# Design review: a minibinder against a Paraburkholderia surface antigen domain

The binder covers a mixed surface on the surface antigen domain-containing protein from Paraburkholderia: a helical region rich in hydrophobic side chains, a neighboring strand and loop, and a basic C-terminal tail.

Target sequence: MPLKIRTPLRATQFAGLALAGALLNMNAVAGTSNLGFLNNTPLAYMKQPDMDSLNRAIDSALESKADGETAAWNNHGLGNGVAIDADLTPTQTTTQDQRTCRHLAVTLRAKGQSLDLHPQYCRAGKGKWQLLKRK

The 90-residue minibinder meets this surface mainly through its second helix, with help from its first.

Starting sequence: GPYVRMDLTLEIEELGDGRHRVTPAFSADLSPEADAEIRRRARDAGRTMTESLLAAAAGPRESVERLYNRFAIYILAFEEKYSNRLRARQ

In silico complex, binder last:
């Protein structure tokens, strides 16, 4: 059966759904509000391109570095005027029932400040590395 | 010793038409040494993260998950910063 299409004449009637566009603008302010505790940490200077790049470096380190082997990361060329760098060292790799978990020692640096973090990541089989949440 | 612990959980329910419902939950467990400023900052962080995740539910699931992972890193930073501060006050 050929596809039959009836164009609703009322599509122009919903030009008043420019109100929906206005509502979307009001609802599109989805971002971080005040996270002042980040002040005086390197995270205060990270923008979304920096975070995306760091996450890719984390995935790469988890995939390819041995326990105790350090991958270096920096944000050069990402448009941020603040230089940020990190060292990423996997540790304590365990595998059980095709679930692999690794700890990651992260030393993040910017503006003479440093922050040491020790997240844990797990994956099932060859799936995506996911940050393990505490229960 | 003094401690600072925060937990953020996120449940994502698929509604079947590409939409999803998110249910964030935040809690903090702070040792008695934590002063009013640290307690206020923990509450503000929890409110901000929860509200941001709820707002992100209007967009793709991947964006909600990316934001959650970012906040999980921020929680580790909060715990590190304020635990160190409390230990230094000994």
């Amino acid at each position: 059966m050929p596809l039959k299409i009836r164009t609703p004449l009322r599509a122009t009637q919903f030009a008043g759904l420019a109100l929906a566009g206005a509502l979307l603008n009001m609802n599109a302010v989805a971002g971080t509000s005040n996270l002042g505790f980040l002040n005086n940490t390197p995270l205060a200077y990270m923008k979304q391109p920096d975070m995306d790049s760091l996450n890719r470096a984390i995935d790469s380190a988890l995939e390819s570095k041995a326990d105790g082997e350090t991958a270096a990361w920096n944000n050069h060329g990402l448009g941020n005027g603040v230089a940020i760098d990190a060292d990423l060292t996997p540790t304590q790799t365990t595998t059980q029932d095709q679930r692999t978990c690794r700890h990651l020692a992260v030393t993040l640096r910017a503006k003479g400040q440093s922050l040491d973090l020790h997240p844990q990541y797990c994956r099932a089989g060859k799936g995506k590395w996911q940050l393990l949440k505490r229960k | 010793g003094p401690y600072v612990r925060m937990d953020l959980t996120l449940e994502i329910e698929e509604l079947g038409d590409g939409r999803h419902r998110v249910t964030p939950a935040f809690s903090a467990d702070l040792s008695p040494e934590a002063d009013a400023e640290i307690r206020r900052r923990a509450r503000d962080a929890g409110r901000t993260m929860t509200e941001s995740l709820l707002a992100a539910a209007a967009g793709p699931r991947e964006s909600v998950e990316r934001l959650y992972n970012r906040f999980a890193i921020y929680i580790l930073a909060f715990e590190e910063k304020y635990s160190n501060r409390l230990r230094a006050r000994q």

All structures and outcomes here are computed, and none has been checked by experiment. Each mutant is built on the current lead, initially the starting design, and its mutations are discarded unless stated otherwise. Residues belong to the binder unless marked as the target's.

## The first strand and second helix

Arg5Tyr/Tyr68Ala alters two residues near the target's tail: Arg5, on the first strand, grazes target Arg134 and Lys135, and Tyr68, on the second helix, grazes target Lys133. Once the pair is introduced, the binder is predicted to become much weaker. No reliable bound arrangement emerges, and such light contacts do not explain the loss.

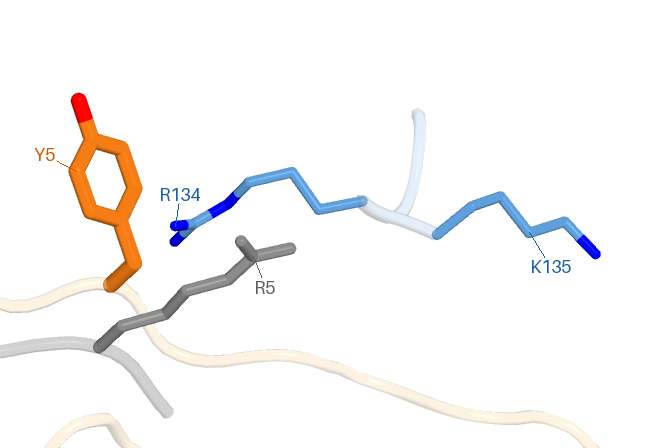
Arg5Tyr beside target Arg134 and Lys135, with the old side chain in gray, the new one in orange and target residues in blue. Each close-up shows one of several predicted models, with close polar atoms joined by dashes; the text follows the consensus of the predictions, so the two can differ.

Arg5Glu/Leu76Thr reverses the charge at position 5 and replaces a second-helix leucine that rests on target Pro119. The mutant behaves in the model as a severely compromised binder. The binder shifts, Glu5 finds no lasting partner, and Thr76 only skims target Leu117, Pro119 and Leu131. Reduced hydrophobic packing may outweigh the new hydrogen bonding between Glu80 and target His118.

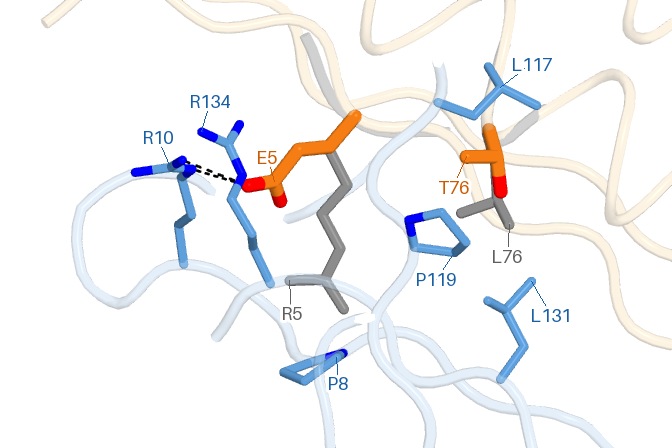
Leu76Thr and Arg5Glu with target Leu117, Pro119, Leu131 and Arg134.

Ala55Glu/Arg70Gln changes a noncontacting first-helix alanine and a second-helix arginine that hydrogen-bonds to target Gln48 and lies against target Met51. Compared with the current lead, it is predicted to roughly preserve affinity. Gln70 keeps the methionine contact, and a shift brings Ile73 onto target Pro119, so the hydrogen bond appears dispensable in this setting.

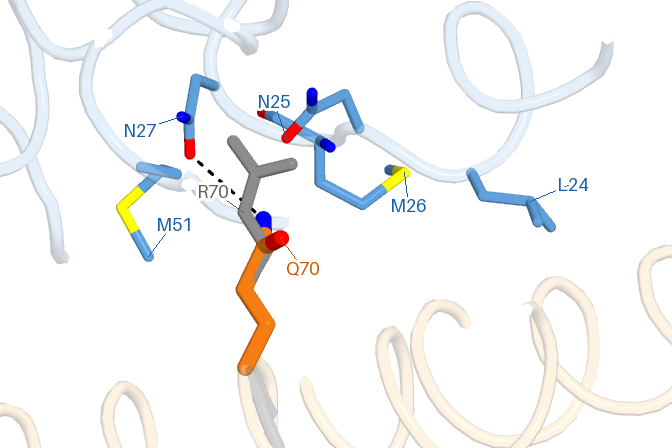
Arg70Gln with target Met26 and Met51.

Ala72Glu/Ser83Glu adds two acids to the second helix, where Ala72 brushes target Leu131 and Ser83 has no regular partner. The modelled complex is likely tighter than with the starting design, and this mutant becomes the current lead. Glu72 forms a salt bridge with target Lys133, and Glu83 with target Arg134. The binder also shifts, bringing Leu76 against target Leu117 and Arg134. Charge complementarity with the tail is a plausible cause, though neither mutation is tested alone.

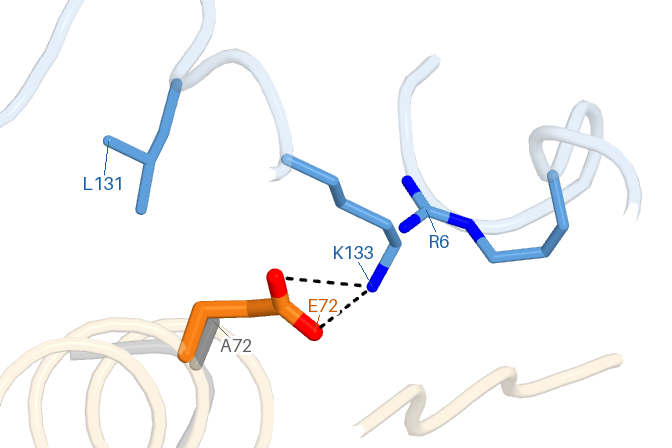
Ala72Glu with target Arg6, Leu131 and Lys133.

## The hydrophobic patch and its surroundings

Ala55Val/Phe78Val changes the noncontacting Ala55 and a second-helix ring that sits against target Phe37. Predicted binding strength seems far lower than for the current lead. The mutant cannot be placed reliably, perhaps because valine is too short to replace the contact between the aromatic rings.

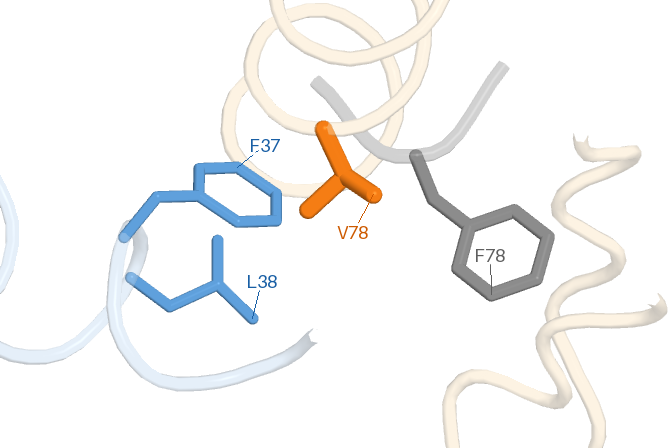
Phe78Val with target Phe37 and Leu38.

Asp7Pro/Ala77Val replaces a first-strand aspartate paired with target Lys133 and a second-helix alanine lightly touching target Leu43, Leu115 and Leu117. With these mutations in place, the binder is expected to become much weaker. Its position is uncertain. Proline removes the charge and may distort the strand, while valine may crowd a tight space.

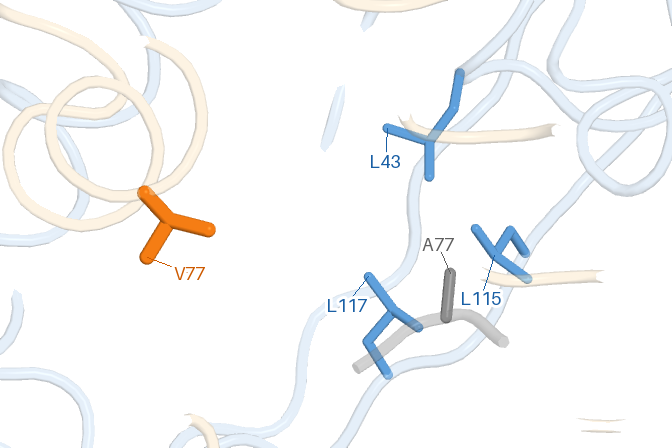
Ala77Val with target Leu43, Leu115 and Leu117.

Phe26Gln/Arg70Asn alters a second-strand ring that grazes target Leu17, along with the arginine contacting target Gln48 and Met51. It behaves computationally as a badly compromised binder, with no dependable placement. Since glutamine is tolerated at position 70, asparagine may be too short or too poor a helix former, or the fold may need Phe26.

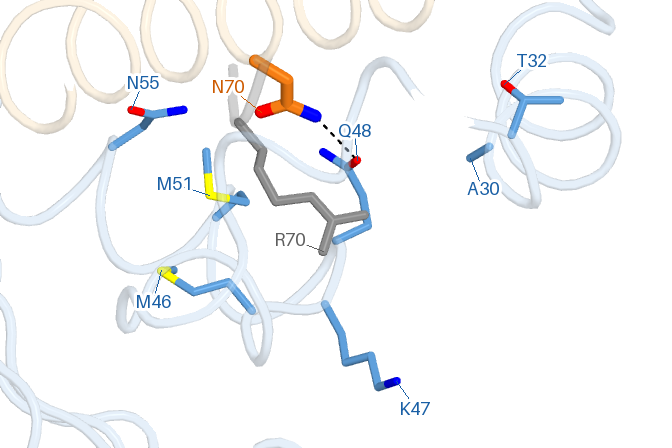
Arg70Asn with target Met46, Lys47, Gln48 and Met51.

Leu10Arg/Ala45Gly changes a first-strand leucine resting on target Leu3 and a first-helix alanine against target Phe37. Relative to the current lead, it is predicted to reduce affinity sharply. The binder docks differently, and neither new residue holds a contact. Losing either nonpolar contact could be responsible, and glycine may also loosen the helix.

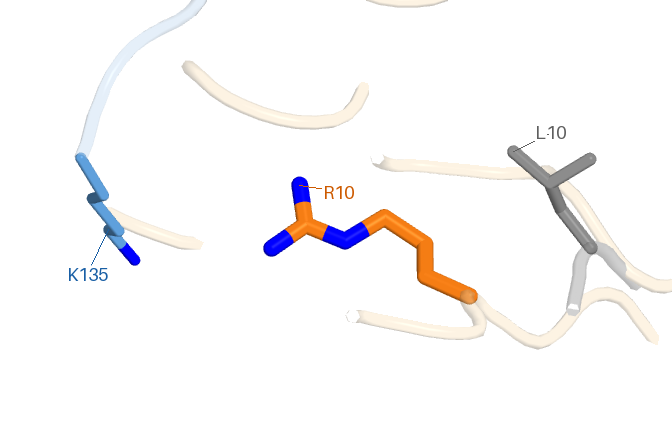
Leu10Arg with target Lys135.

Ala28Ser/Arg70Met changes a noncontacting second-strand alanine and, again, the arginine at target Gln48 and Met51. The computed complex is likely far looser than with the current lead, and its geometry is unresolved. Methionine lacks the polar tip shared by arginine and glutamine, but serine could equally disturb the binder's fold.

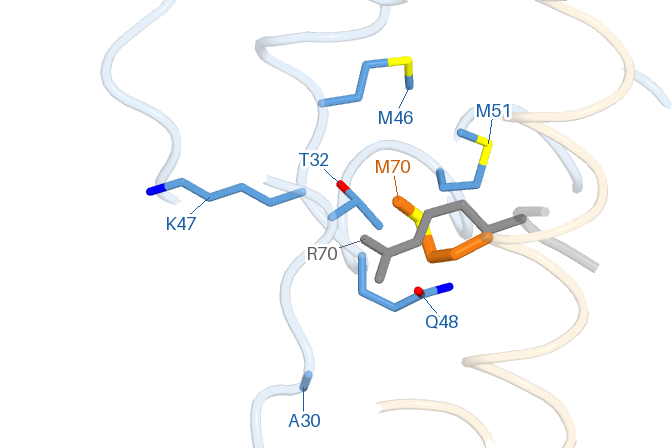
Arg70Met with target Met46, Lys47, Gln48 and Met51.

Arg5Tyr/Lys81Ile replaces two hydrogen-bond donors: Arg5 now reaches the backbone of target Arg134 and Lys135, and Lys81, on the second helix, that of target Phe37. Modelled binding seems far weaker than for the current lead. No clear docking results, plausibly because isoleucine's side chain cannot hydrogen-bond and tyrosine cannot reproduce arginine's geometry.

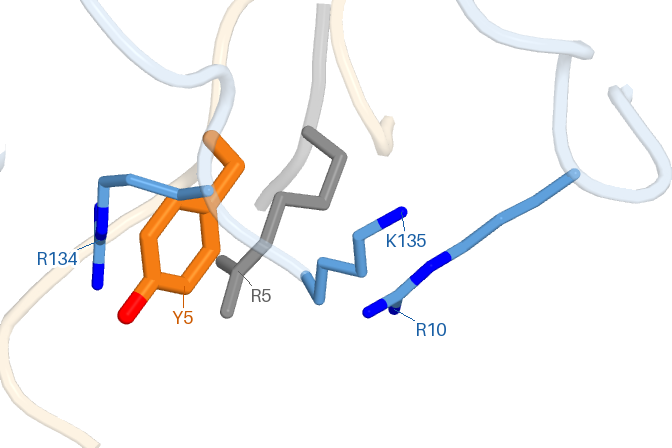
Arg5Tyr with target Arg10, Arg134 and Lys135.

Ala45Phe/Phe78Leu changes two residues that both lie against target Phe37. Once both are introduced, the binder becomes much weaker in the prediction. Leu78 still meets target Phe37, but Phe45 lies on target Leu35, and Leu76 and Glu80 lose their packing against target Leu117. The added bulk may lever the binder out of position.

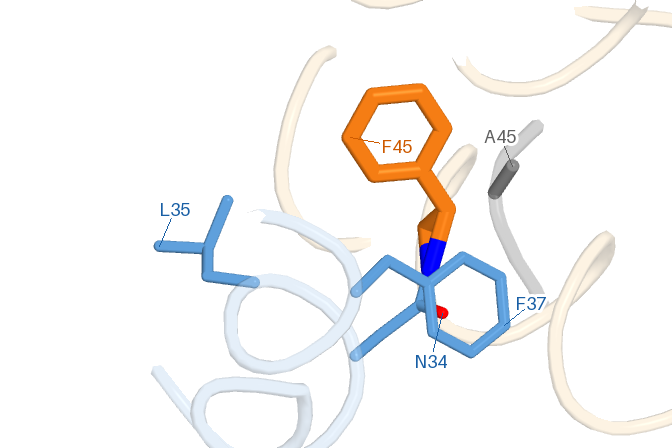
Ala45Phe with target Asn34, Leu35 and Phe37.

## The middle of the second helix and the rim

Ala28Val/Leu76Lys alters the noncontacting Ala28 and the leucine nestled among target Leu117, Pro119 and Arg134. The mutant is modelled as a heavily compromised binder, without a trustworthy bound structure. Lysine would put a positive charge on a hydrophobic surface beside an arginine, although Val28 may contribute too.

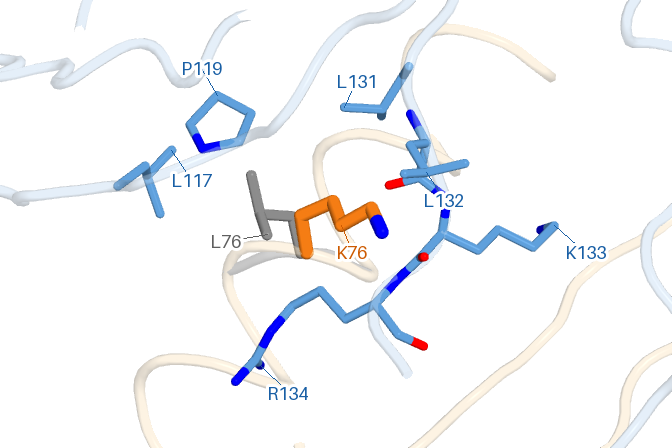
Leu76Lys with target Leu117, Pro119, Leu131 and Arg134.

Val64Ala/Tyr74Ile changes two second-helix residues: Val64 has no lasting contact, whereas Tyr74 spans target Leu35, Leu38 and Leu43. Against the current lead, the pair is predicted to reduce affinity greatly. New contacts cannot be assigned, but isoleucine probably cannot cover this leucine cluster as the broad ring does.

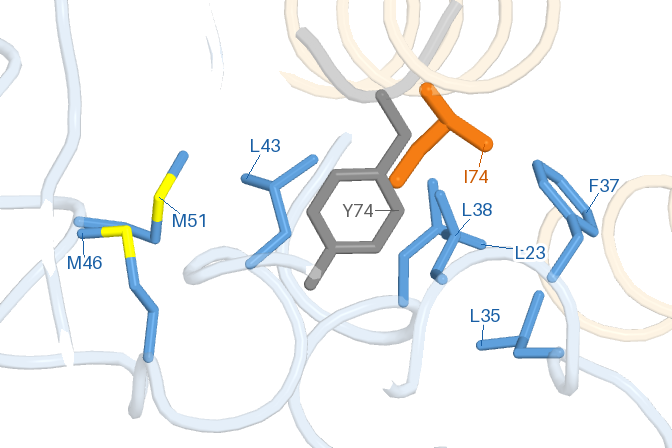
Tyr74Ile with target Leu35, Leu38 and Leu43.

Arg5Tyr/Ser27Leu replaces the arginine bonded to the backbone of the target's tail and a noncontacting second-strand serine. The predicted complex is likely much looser than with the current lead, and no convincing arrangement appears. Every mutant containing Tyr5 fares poorly, which suggests that the arginine matters, though it is never changed alone.

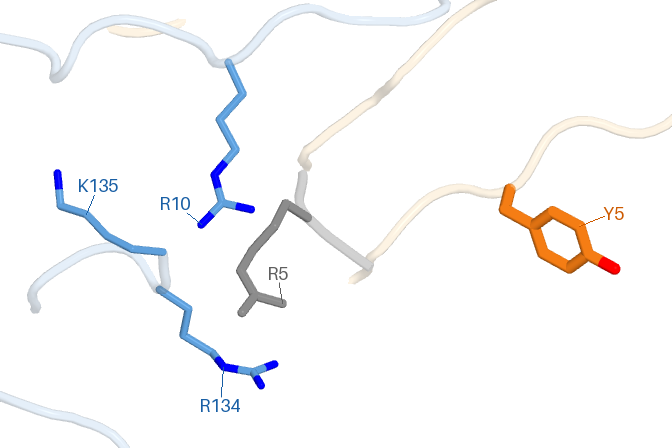
Arg5Tyr beside target Arg10, Arg134 and Lys135.

Arg41Asp/Leu54Gln alters the first helix, where Arg41 skims target Gly36 and Phe37, and Leu54 skims target Ala20 and Gly21. Computed binding strength seems about level with the current lead. The binder shifts, with Asp41 still brushing target Phe37 and Gln54 making no regular contact. These peripheral contacts probably contribute little.

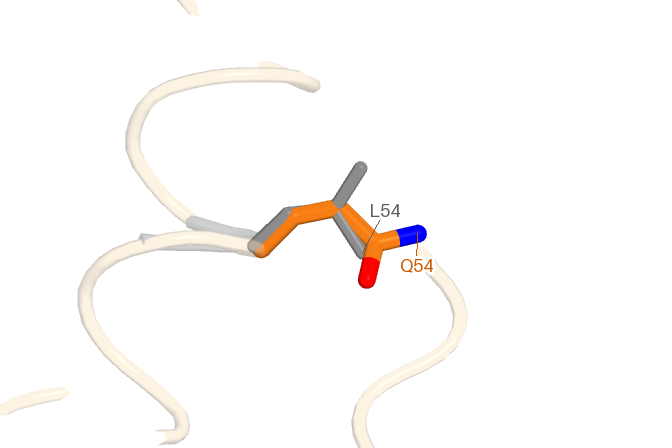
Leu54Gln, with no target residue near enough to be drawn.

Glu11Lys/Glu79Asp changes a noncontacting first-strand glutamate and a second-helix glutamate salt-bridged to target Arg134. With both introduced, the binder is expected to become far weaker. Lys11 finds no partner, Asp79 scarcely reaches target Arg134, and a shift breaks the salt bridge between Arg66 and target Asp52. The shorter acid or the added positive charge could be responsible.

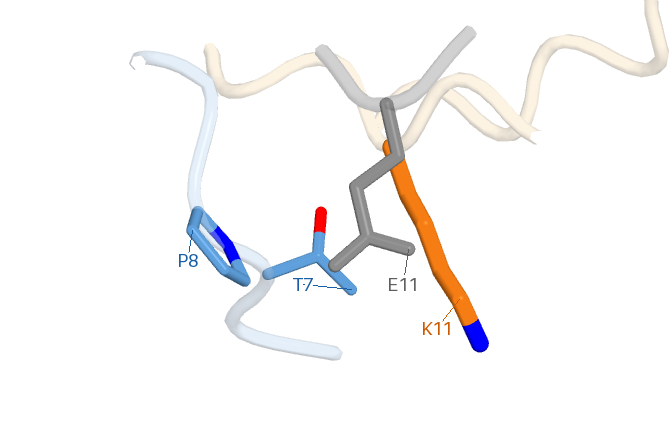
Glu11Lys with target Thr7 and Pro8.

Asn69Ala/Leu76Val shortens two second-helix side chains: Asn69 has no consistent contact, and Leu76 rests on target Leu117, Pro119 and Arg134. The mutant behaves in the model as an improved binder and becomes the current lead. Val76 fits against target Leu117, Pro119 and Leu131, while Ala69 grazes target Asn55. As the binder shifts, Arg66 gains a backbone hydrogen bond with target Gln48 and Arg70 bonds to the backbone of target Met46, although Glu72 and Glu79 lose their salt bridges. Together, the smaller side chains may let the helix seat more snugly.

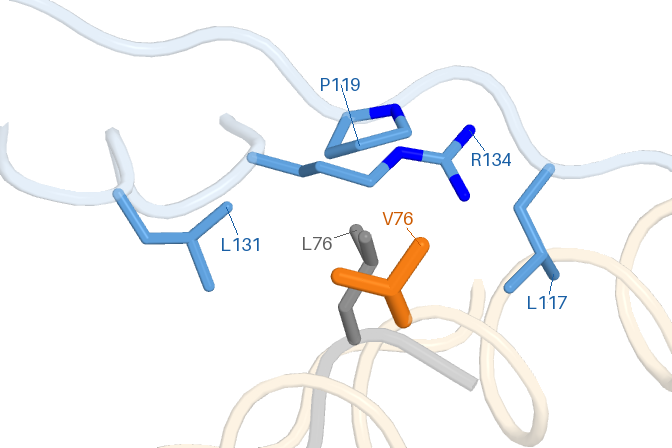
Leu76Val with target Leu117, Pro119, Leu131 and Arg134.

Asp7Met/Val76Tyr replaces the aspartate paired with target Lys133 and the valine on target Leu117, Pro119 and Leu131. Compared with the current lead, it is predicted to reduce affinity steeply. Tyr76 packs broadly and bonds to the backbone of target His118, but Met7 has no steady partner and Leu8 loses its backbone hydrogen bond with target Lys133. The lost salt bridge or the larger ring may pull the first strand from the target's tail.

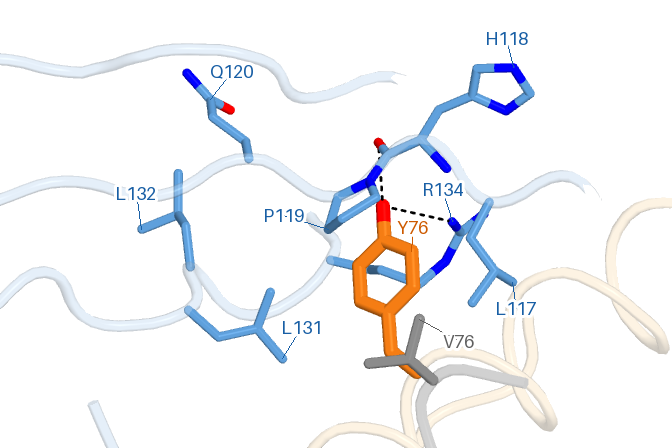
Val76Tyr with target His118, Pro119, Leu131 and Arg134.

## The whole interface

The best design carries Asn69Ala/Ala72Glu/Leu76Val/Ser83Glu. It is predicted to bind far better than the start, with a confidently modelled interface.

Final sequence: GPYVRMDLTLEIEELGDGRHRVTPAFSADLSPEADAEIRRRARDAGRTMTESLLAAAAGPRESVERLYARFEIYIVAFEEKYENRLRARQ

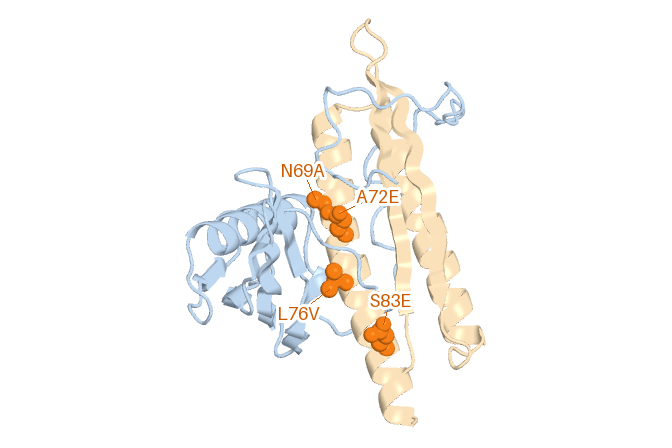
The final complex, with the target in pale blue, the binder in pale orange and side chains that differ from the start as orange spheres.

Because the mutations come in pairs, preferences at single positions remain inferences. The predictions favor an aromatic face on the second helix, with Tyr74 over target Leu35, Leu38 and Leu43, and Phe78 and Tyr82 against target Phe37. They favor a compact hydrophobic residue at position 76, best as valine alongside Ala69, and alanine at positions 45 and 77.

Around this core, they favor a long polar side chain at position 70, Lys81 at the backbone of target Phe37, and Arg5 along the target's tail. Acids suit that basic tail: Asp7 pairs with target Lys133, and Glu83, introduced together with Glu72, pairs with target Arg134. The predictions argue against shrinking the aromatics at positions 74 and 78, placing polar, charged or bulky residues at position 76, and removing the first strand's contacts with the tail.